# Mutational analysis of a nanobody designed against SpoIIID

The target was the bacterial sporulation transcriptional regulator SpoIIID: MQDYIEQRVVEIGKYILATRATVRQVARFFGVSKSTVHKDVTDRLPRINQKMAKEVKKVLEHNKAERHLRGGEATRQKFLRLRQKST

The starting binder was a 126-residue nanobody: QVQLVESGGGLVQAGGSLRLSCAASGRTSIIYGMGWFRQAQGKEREFVATITVIVGMKYYTNSVKGRFTISRDDATNTVYLQMNSLKPEDTAIYYCAARRPGRYGPANDQKGYDYWGQGTQVTVSS

In silico complex, binder last:
């Protein structure tokens, strides 16, 4: 049995909940690839603790949405300037 | 660049209790987990317990579950092992060990621990 993989998956999940870390930050901290982190939290964690997996998913989606909001605001401001000049 | 200093070992009757301490110093910001291994005379060093620094997860070998408790004081970078209901088979040199991030592996695998103390003797008489 791969006991350490299960330990890693639960530790990664709890680390994300405690720190709100991004997948990239988790990968760096634990010394694993980003794809390993994704597989751990999206495939393996639900099989171990579905409630925790749902909470982790919320954190990761929040992190992704926050990046989009920052980029979307900059793009929106550029678009508004271009419309003002054309009129 | 991490130093670990154990204390609290000694001689105790079976059924008794001891509390081990391990103080970490130096570059303690690189520590992900701290724990205890033990080595009885003529045997290989074996895992006892470990605690992770950030999330506080605790792992124990089966033979000590319910009897030993690991804890950590973040302010002093000190890990404790409370040993209750001691048995003669708990007699060993107890080593404090620490592991870094990026060396992740099984909690019970001593190859994952980069820093080690010199050990403290625990002797449990019958």
């Amino acid at each position: 049995m791969q006991d350490y993989i299960e330990q890693r998956v639960v530790e990664i999940g709890k680390y994300i909940l405690a720190t709100r870390a991004t997948v990239r930050q988790v990968a760096r901290f634990f010394g694993v690839s980003k794809s390993t982190v994704h597989k751990d939290v999206t495939d393996r964690l639900p099989r171990i603790n579905q409630k925790m997996a749902k909470e982790v998913k919320k954190v990761l989606e929040h992190n992704k949405a926050e990046r989009h909001l920052r980029g979307g605001e900059a793009t929106r401001q550029k678009f508004l300037r271009l419309r003002q000049k054309s009129t | 660049q991490v130093q670990l200093v154990e204390s609290g070992g000694g001689l105790v009757q079976a059924g008794g209790s001891l509390r081990l301490s391990c103080a970490a110093s130096g570059r303690t910001s690189i520590i992900y987990g701290m724990g205890w291994f033990r080595q009885a005379q003529g045997k290989e060093r074996e895992f006892v317990a470990t605690i992770t620094v950030i999330v506080g997860m605790k792992y124990y070998t089966n033979s000590v579950k319910g009897r030993f408790t690991i804890s950590r004081d973040d302010a002093t970078n000190t890990v404790y092992l409370q040993m209750n209901s001691l048995k003669p088979e708990d007699t060993a040199i107890y080593y404090c060990a620490a592991r870094r991030p990026g060396r992740y592996g099984p909690a019970n695998d001593q190859k994952g621990y980069d820093y080690w103390g010199q050990g403290t003797q625990v002797t449990v008489s019958s």

The site comprised two helical stretches of the target, Tyr4 to Thr19 and Arg28 to Phe30, with the adjoining loop residue Gly31. All structures and outcomes described here were predicted computationally, without experimental confirmation. Residues were numbered sequentially along each chain, not by an antibody scheme. Each mutation was made in the best binder so far, termed the reference, which was initially the starting design.

## 1. R99H

The starting design had no reliable binding pose, so its CDR3 residue Arg99 had no assignable contacts. Carrying R99H, the binder was predicted to be impaired relative to the reference. Its placement remained uncertain, leaving any role for the lost positive charge unresolved.

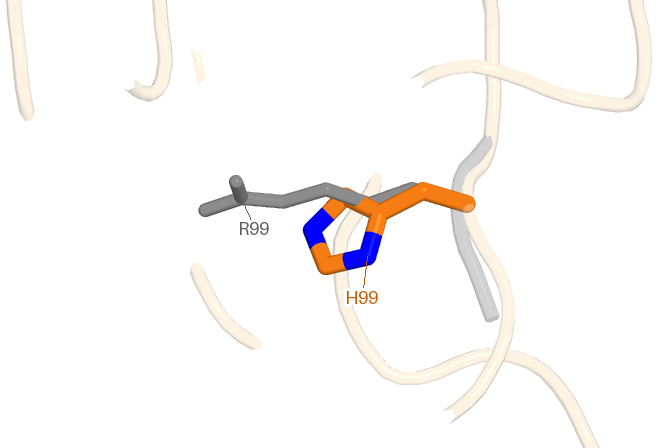
R99H, with the old binder laid onto the new pose and no target residue near enough to draw; close-ups show old side chains in gray, new ones in orange and target residues in blue. The close-ups each come from a single predicted structure, whose polar contacts are dashed; some don't hold up in repeat predictions, and the text doesn't count them.

## 2. P106S

Pro106 in CDR3, likewise without known partners, became serine. The computed result was a regression from the reference. No convincing pose emerged, although removing proline may have made the loop too flexible.

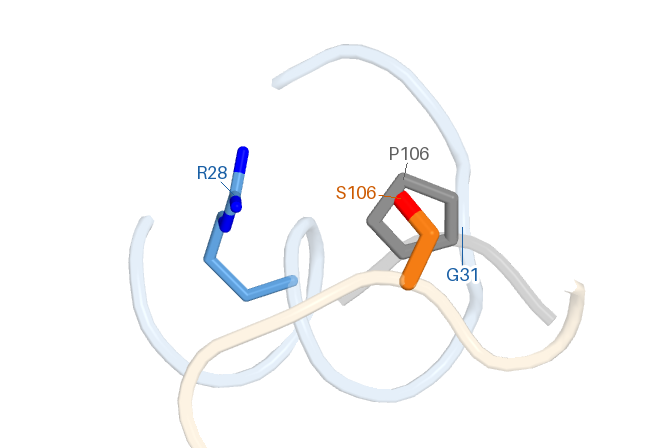
P106S near target Arg28 and Gly31, with the old binder laid onto the new pose.

## 3. Y104L

Leucine replaced Tyr104, a CDR3 aromatic with no established contacts. For predicted binding, Y104L was detrimental. The complex stayed poorly defined, so the cost could not be traced to either the ring or its hydroxyl.

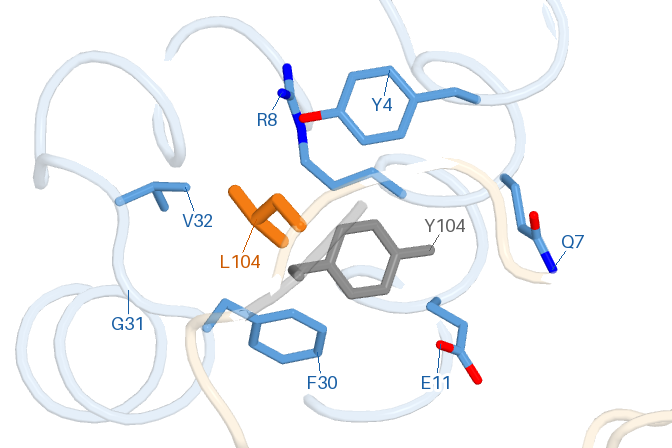
Y104L beside target Tyr4, Gln7, Arg8, Glu11 and Phe30.

## 4. M57R

Met57 in CDR2, whose partners were also undefined, became arginine. After M57R, the binder showed a loss in predicted affinity. No dependable contacts were available to explain why the charged side chain fared worse.

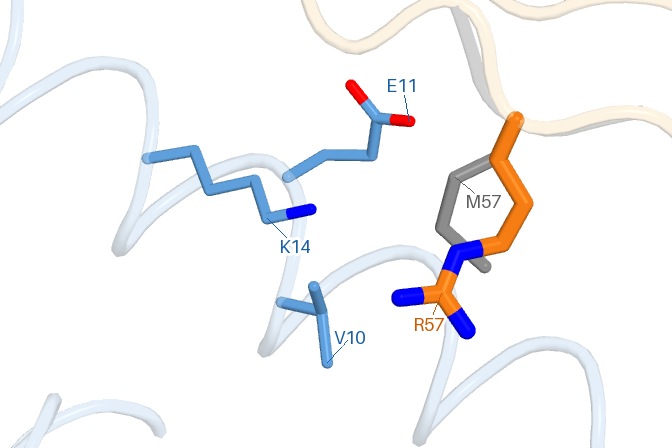
M57R near target Val10, Glu11 and Lys14, with the old binder laid onto the new pose.

## 5. I54E

Glutamate replaced Ile54, another CDR2 residue without assigned contacts. The modelled grip on the target loosened. The pose was again unsettled, so a preference for hydrophobic character here remained conjecture.

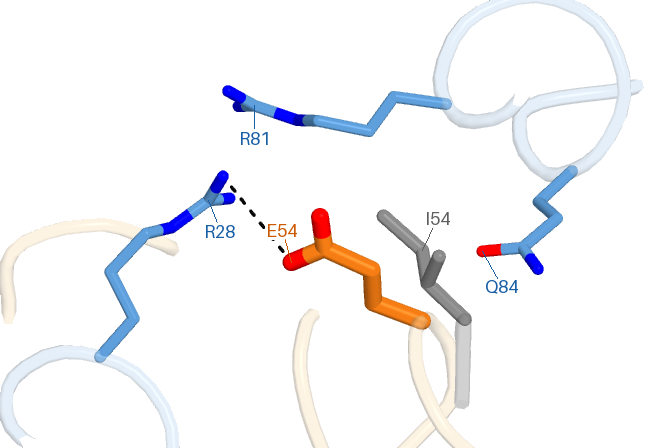
I54E near target Arg28, Arg81 and Gln84, with the old binder laid onto the new pose.

## 6. A107Q

Ala107 in CDR3, with no known partner, became glutamine. Predicted binding remained comparable to the reference. The longer polar side chain produced no reliable pose and was not retained.

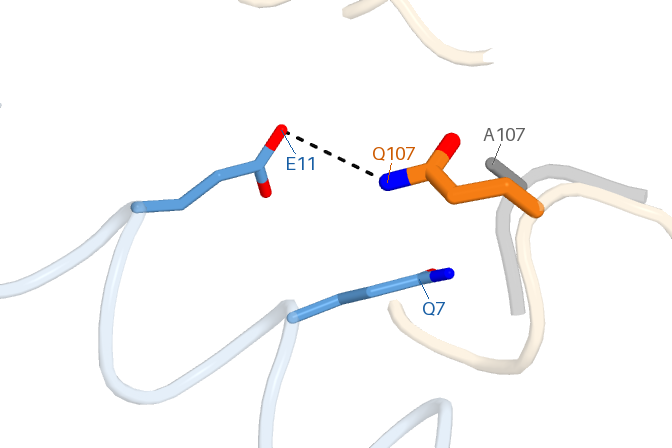
A107Q beside target Gln7 and Glu11.

## 7. V55W

Tryptophan replaced Val55 in CDR2, whose contacts were undetermined. Carrying V55W, the binder was expected to bind less well than the reference. The large ring may have been difficult to accommodate, but the pose was too uncertain to show this.

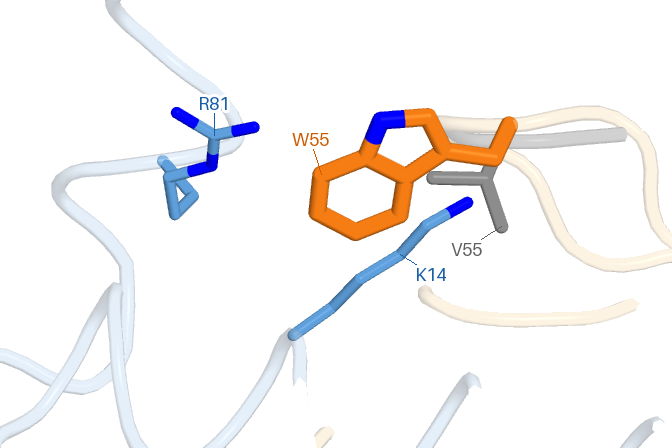
V55W near target Lys14 and Arg81, with the old binder laid onto the new pose.

## 8. Y104W

Tyr104, still without defined contacts, became tryptophan. The predicted outcome was an improvement, and this variant became the reference. A well-defined pose appeared, in which Trp104 packed against target Tyr4, Gln7, Arg8, Glu11 and Phe30. It also formed a hydrogen bond to Glu11, and its backbone bonded to that of Phe30. The indole, broader than tyrosine's ring and bearing an NH donor, probably anchored CDR3 across both helical stretches.

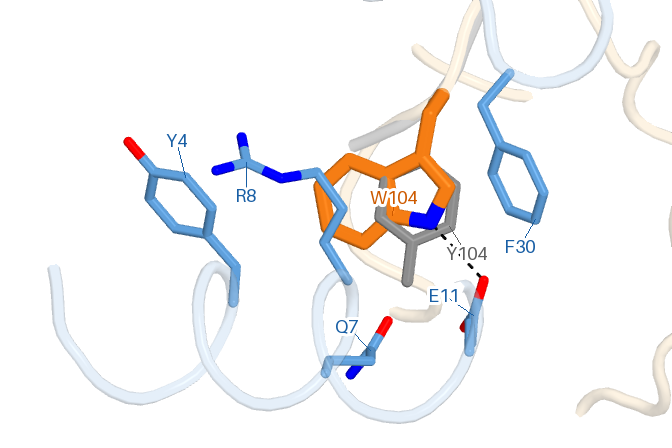
Y104W among target Tyr4, Gln7, Arg8, Glu11 and Phe30.

## 9. W104I

Isoleucine replaced Trp104, which bridged the target's first helix and Phe30. For modelled binding, W104I was severely detrimental, and the defined pose was lost. Taken with the leucine and tyrosine variants, this suggested that hydrophobicity alone was insufficient and that the site favored the indole's size and hydrogen-bonding geometry.

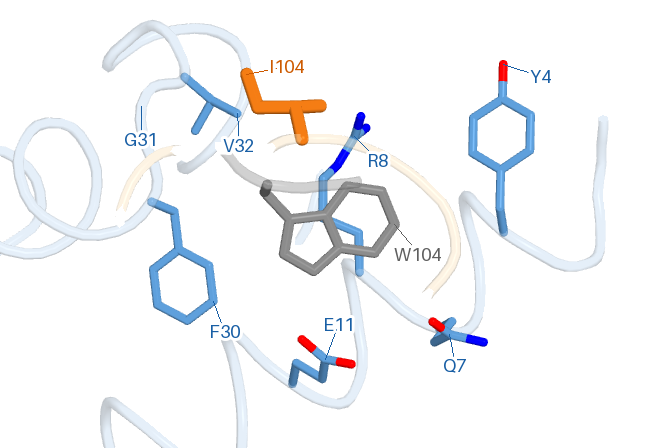
W104I laid onto the earlier pose, beside target Tyr4, Gln7, Arg8, Glu11 and Phe30.

## 10. V55I

Val55, which in the reference rested against target Lys14, became isoleucine. The binder gained predicted affinity, and V55I was carried forward. Ile55 reached target Glu11 and Tyr15 as well as Lys14. One extra carbon apparently improved the fit along the helix, whereas tryptophan, tried before Y104W, may have added too much bulk.

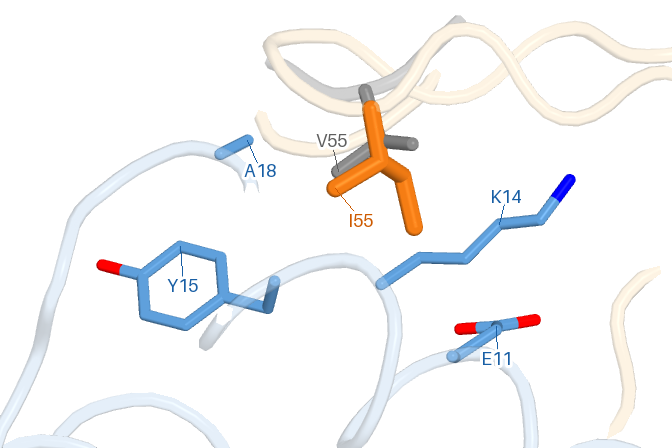
V55I beside target Glu11, Lys14, Tyr15 and Ala18.

## 11. G105S

Serine replaced Gly105, a CDR3 residue that only grazed target Gln7. The computed grip tightened, making this variant the reference. Ser105 made the same marginal contact, so the contacts did not explain the gain. Reduced backbone freedom next to Trp104 was one possibility.

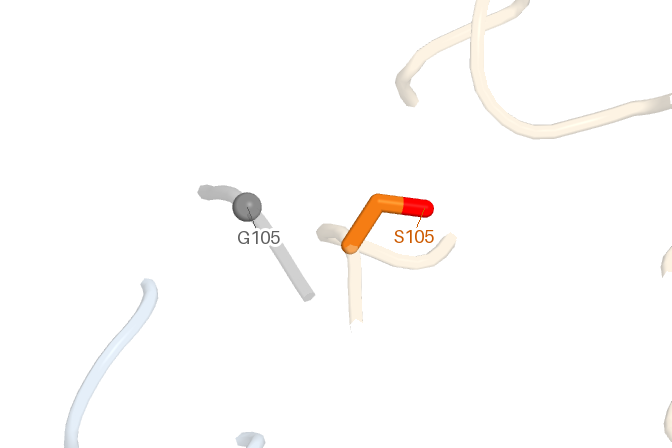
G105S, with no target residue near enough to draw.

## 12. Y59F

Tyr59 in CDR2, which packed against target Gln7 and Glu11 and hydrogen-bonded to the latter, became phenylalanine. Predicted binding remained comparable, and tyrosine was kept. Phe59 touched only Gln7, while binder Tyr32 gained packing against Glu11. The hydroxyl seemed dispensable, perhaps because the glutamate had other partners.

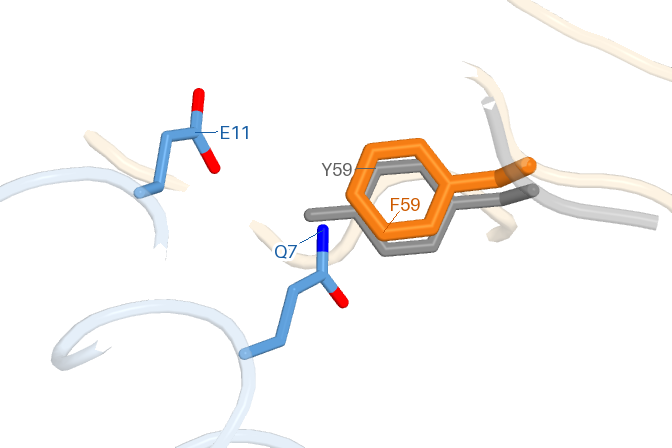
Y59F beside target Gln7 and Glu11.

## 13. M34V

Valine replaced Met34, a CDR1 residue with no persistent target contact. Carrying M34V, the binder was essentially unchanged in predicted binding, and the reference stood. Val34 also stayed off the interface, which probably accounted for the tolerance.

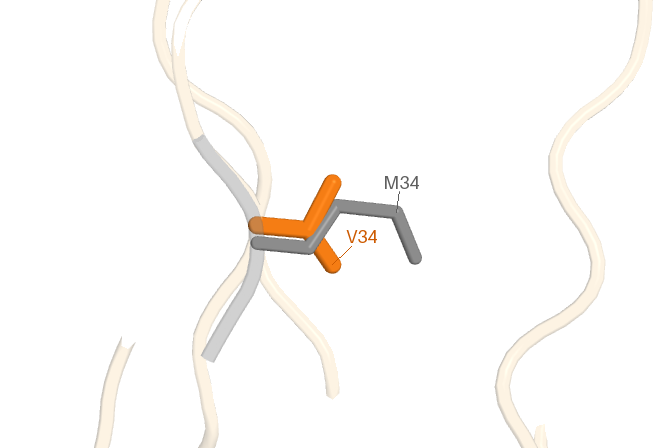
M34V, with no target residue near enough to draw.

## 14. R103Y

Arg103 in CDR3, which brushed target Phe30 and Gly31, became tyrosine. The prediction showed no appreciable change, and the mutation was not adopted. Tyr103 added only a glancing contact with target Phe29, suggesting a peripheral position.

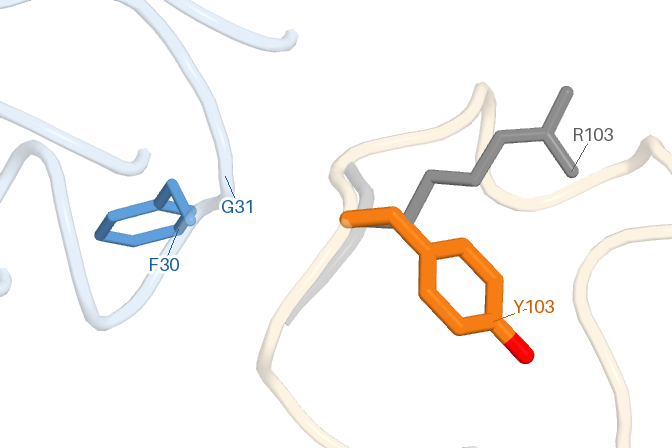
R103Y beside target Phe30 and Gly31.

## 15. R103H

The same lightly engaged arginine became histidine. For computed binding, R103H was about neutral, and arginine was retained. His103 likewise skimmed target Phe30 and Gly31. The similar performance of all three residues implied that neither charge nor shape mattered much here.

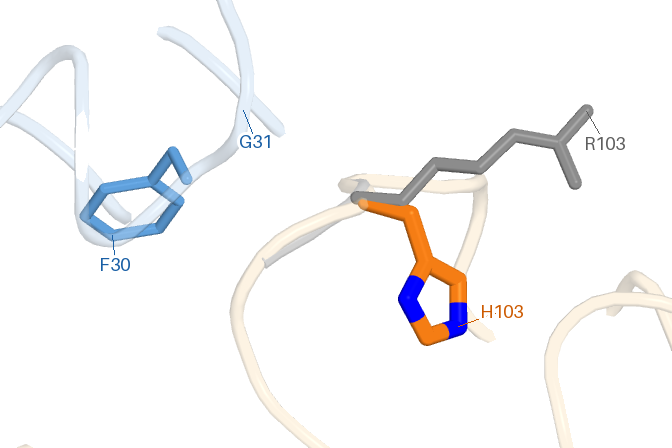
R103H beside target Phe30 and Gly31.

## 16. Y32L

Leucine replaced Tyr32 in CDR1, which hydrogen-bonded to target Glu11 and lay against Phe29 and Phe30. After Y32L, the binder showed a large loss in predicted affinity, and the mutation was discarded. Leu32 kept only the Phe29 contact, although binder Ile54 also gained packing there. Tyrosine probably suited this position by joining an aromatic patch to a nearby carboxylate, but the contributions of ring and hydroxyl were not separated.

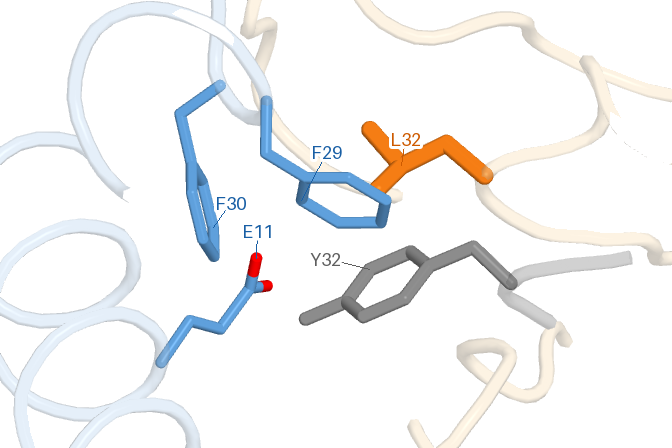
Y32L beside target Glu11, Phe29 and Phe30.

## 17. P101R

Pro101 in CDR3, which packed against target Phe29, became arginine. The modelled grip tightened, and this variant became the reference. Arg101 still met Phe29, while binder Tyr32 gained packing against target Glu11 and binder Ile54 against Phe29. Both additions had also appeared in variants that did not improve, so they were an incomplete explanation. A long cationic side chain may have suited the aromatic ring, or removing proline may have relaxed the loop.

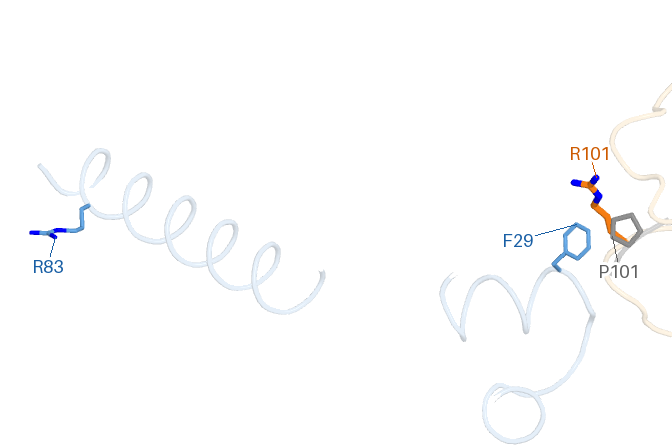
P101R beside target Phe29 and Arg83.

## 18. R101K

Lysine replaced Arg101 at its contact with target Phe29. Predicted binding remained comparable, and arginine was kept. Lys101 preserved the packing, suggesting that the guanidinium group itself was unnecessary. Both residues were long, cationic and less constrained than proline, so these explanations remained indistinguishable.

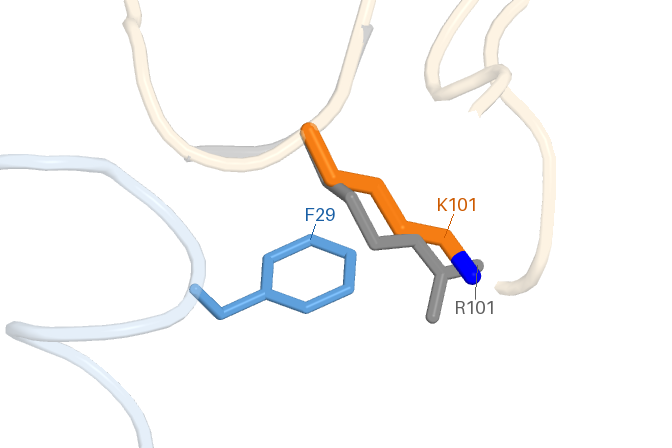
R101K beside target Phe29.

## The final design and the requirements of the site

The best design, V55I/P101R/Y104W/G105S, was predicted to bind far better than the starting nanobody and had a well-defined interface.

Its sequence was: QVQLVESGGGLVQAGGSLRLSCAASGRTSIIYGMGWFRQAQGKEREFVATITVIIGMKYYTNSVKGRFTISRDDATNTVYLQMNSLKPEDTAIYYCAARRRGRWSPANDQKGYDYWGQGTQVTVSS

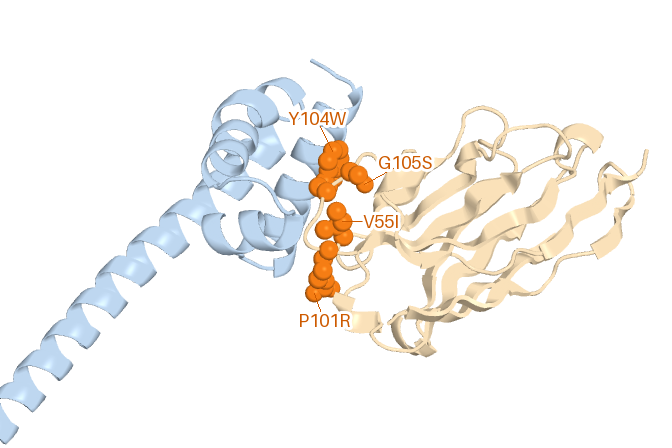
The final complex, with the target in pale blue, the binder in pale orange and side chains differing from the start as orange spheres.

The predictions favored a binder that surrounded target Glu11 with polar partners while covering the neighboring aromatic residues. Binder Trp104 and Tyr32 did both, and replacing either with an aliphatic residue caused the largest predicted losses. Binder Arg99 formed a salt bridge to Glu11, while Tyr59 supplied a further hydrogen bond that appeared expendable.

Around this core, the models favored moderately sized hydrophobic residues in CDR2, with Ile54 against target Tyr15 and Phe29, Ile55 against Glu11, Lys14 and Tyr15, and Met57 against Val10, Glu11 and Lys14. In CDR3, they preferred arginine or lysine to proline at position 101, and serine to glycine at 105. Binder Pro106 packed against target Tyr4, and the backbones of Gly102, Trp104 and Ala107 hydrogen-bonded to target Phe29, Phe30 and Gln7, respectively. Binder positions 34 and 103 tolerated the substitutions tried.

The predictions argued most strongly against aliphatic replacements at binder positions 32 and 104. They also disfavored charge at 54 or 57, tryptophan at 55, histidine at 99 and serine at 106, although these were tested only before a reliable pose existed.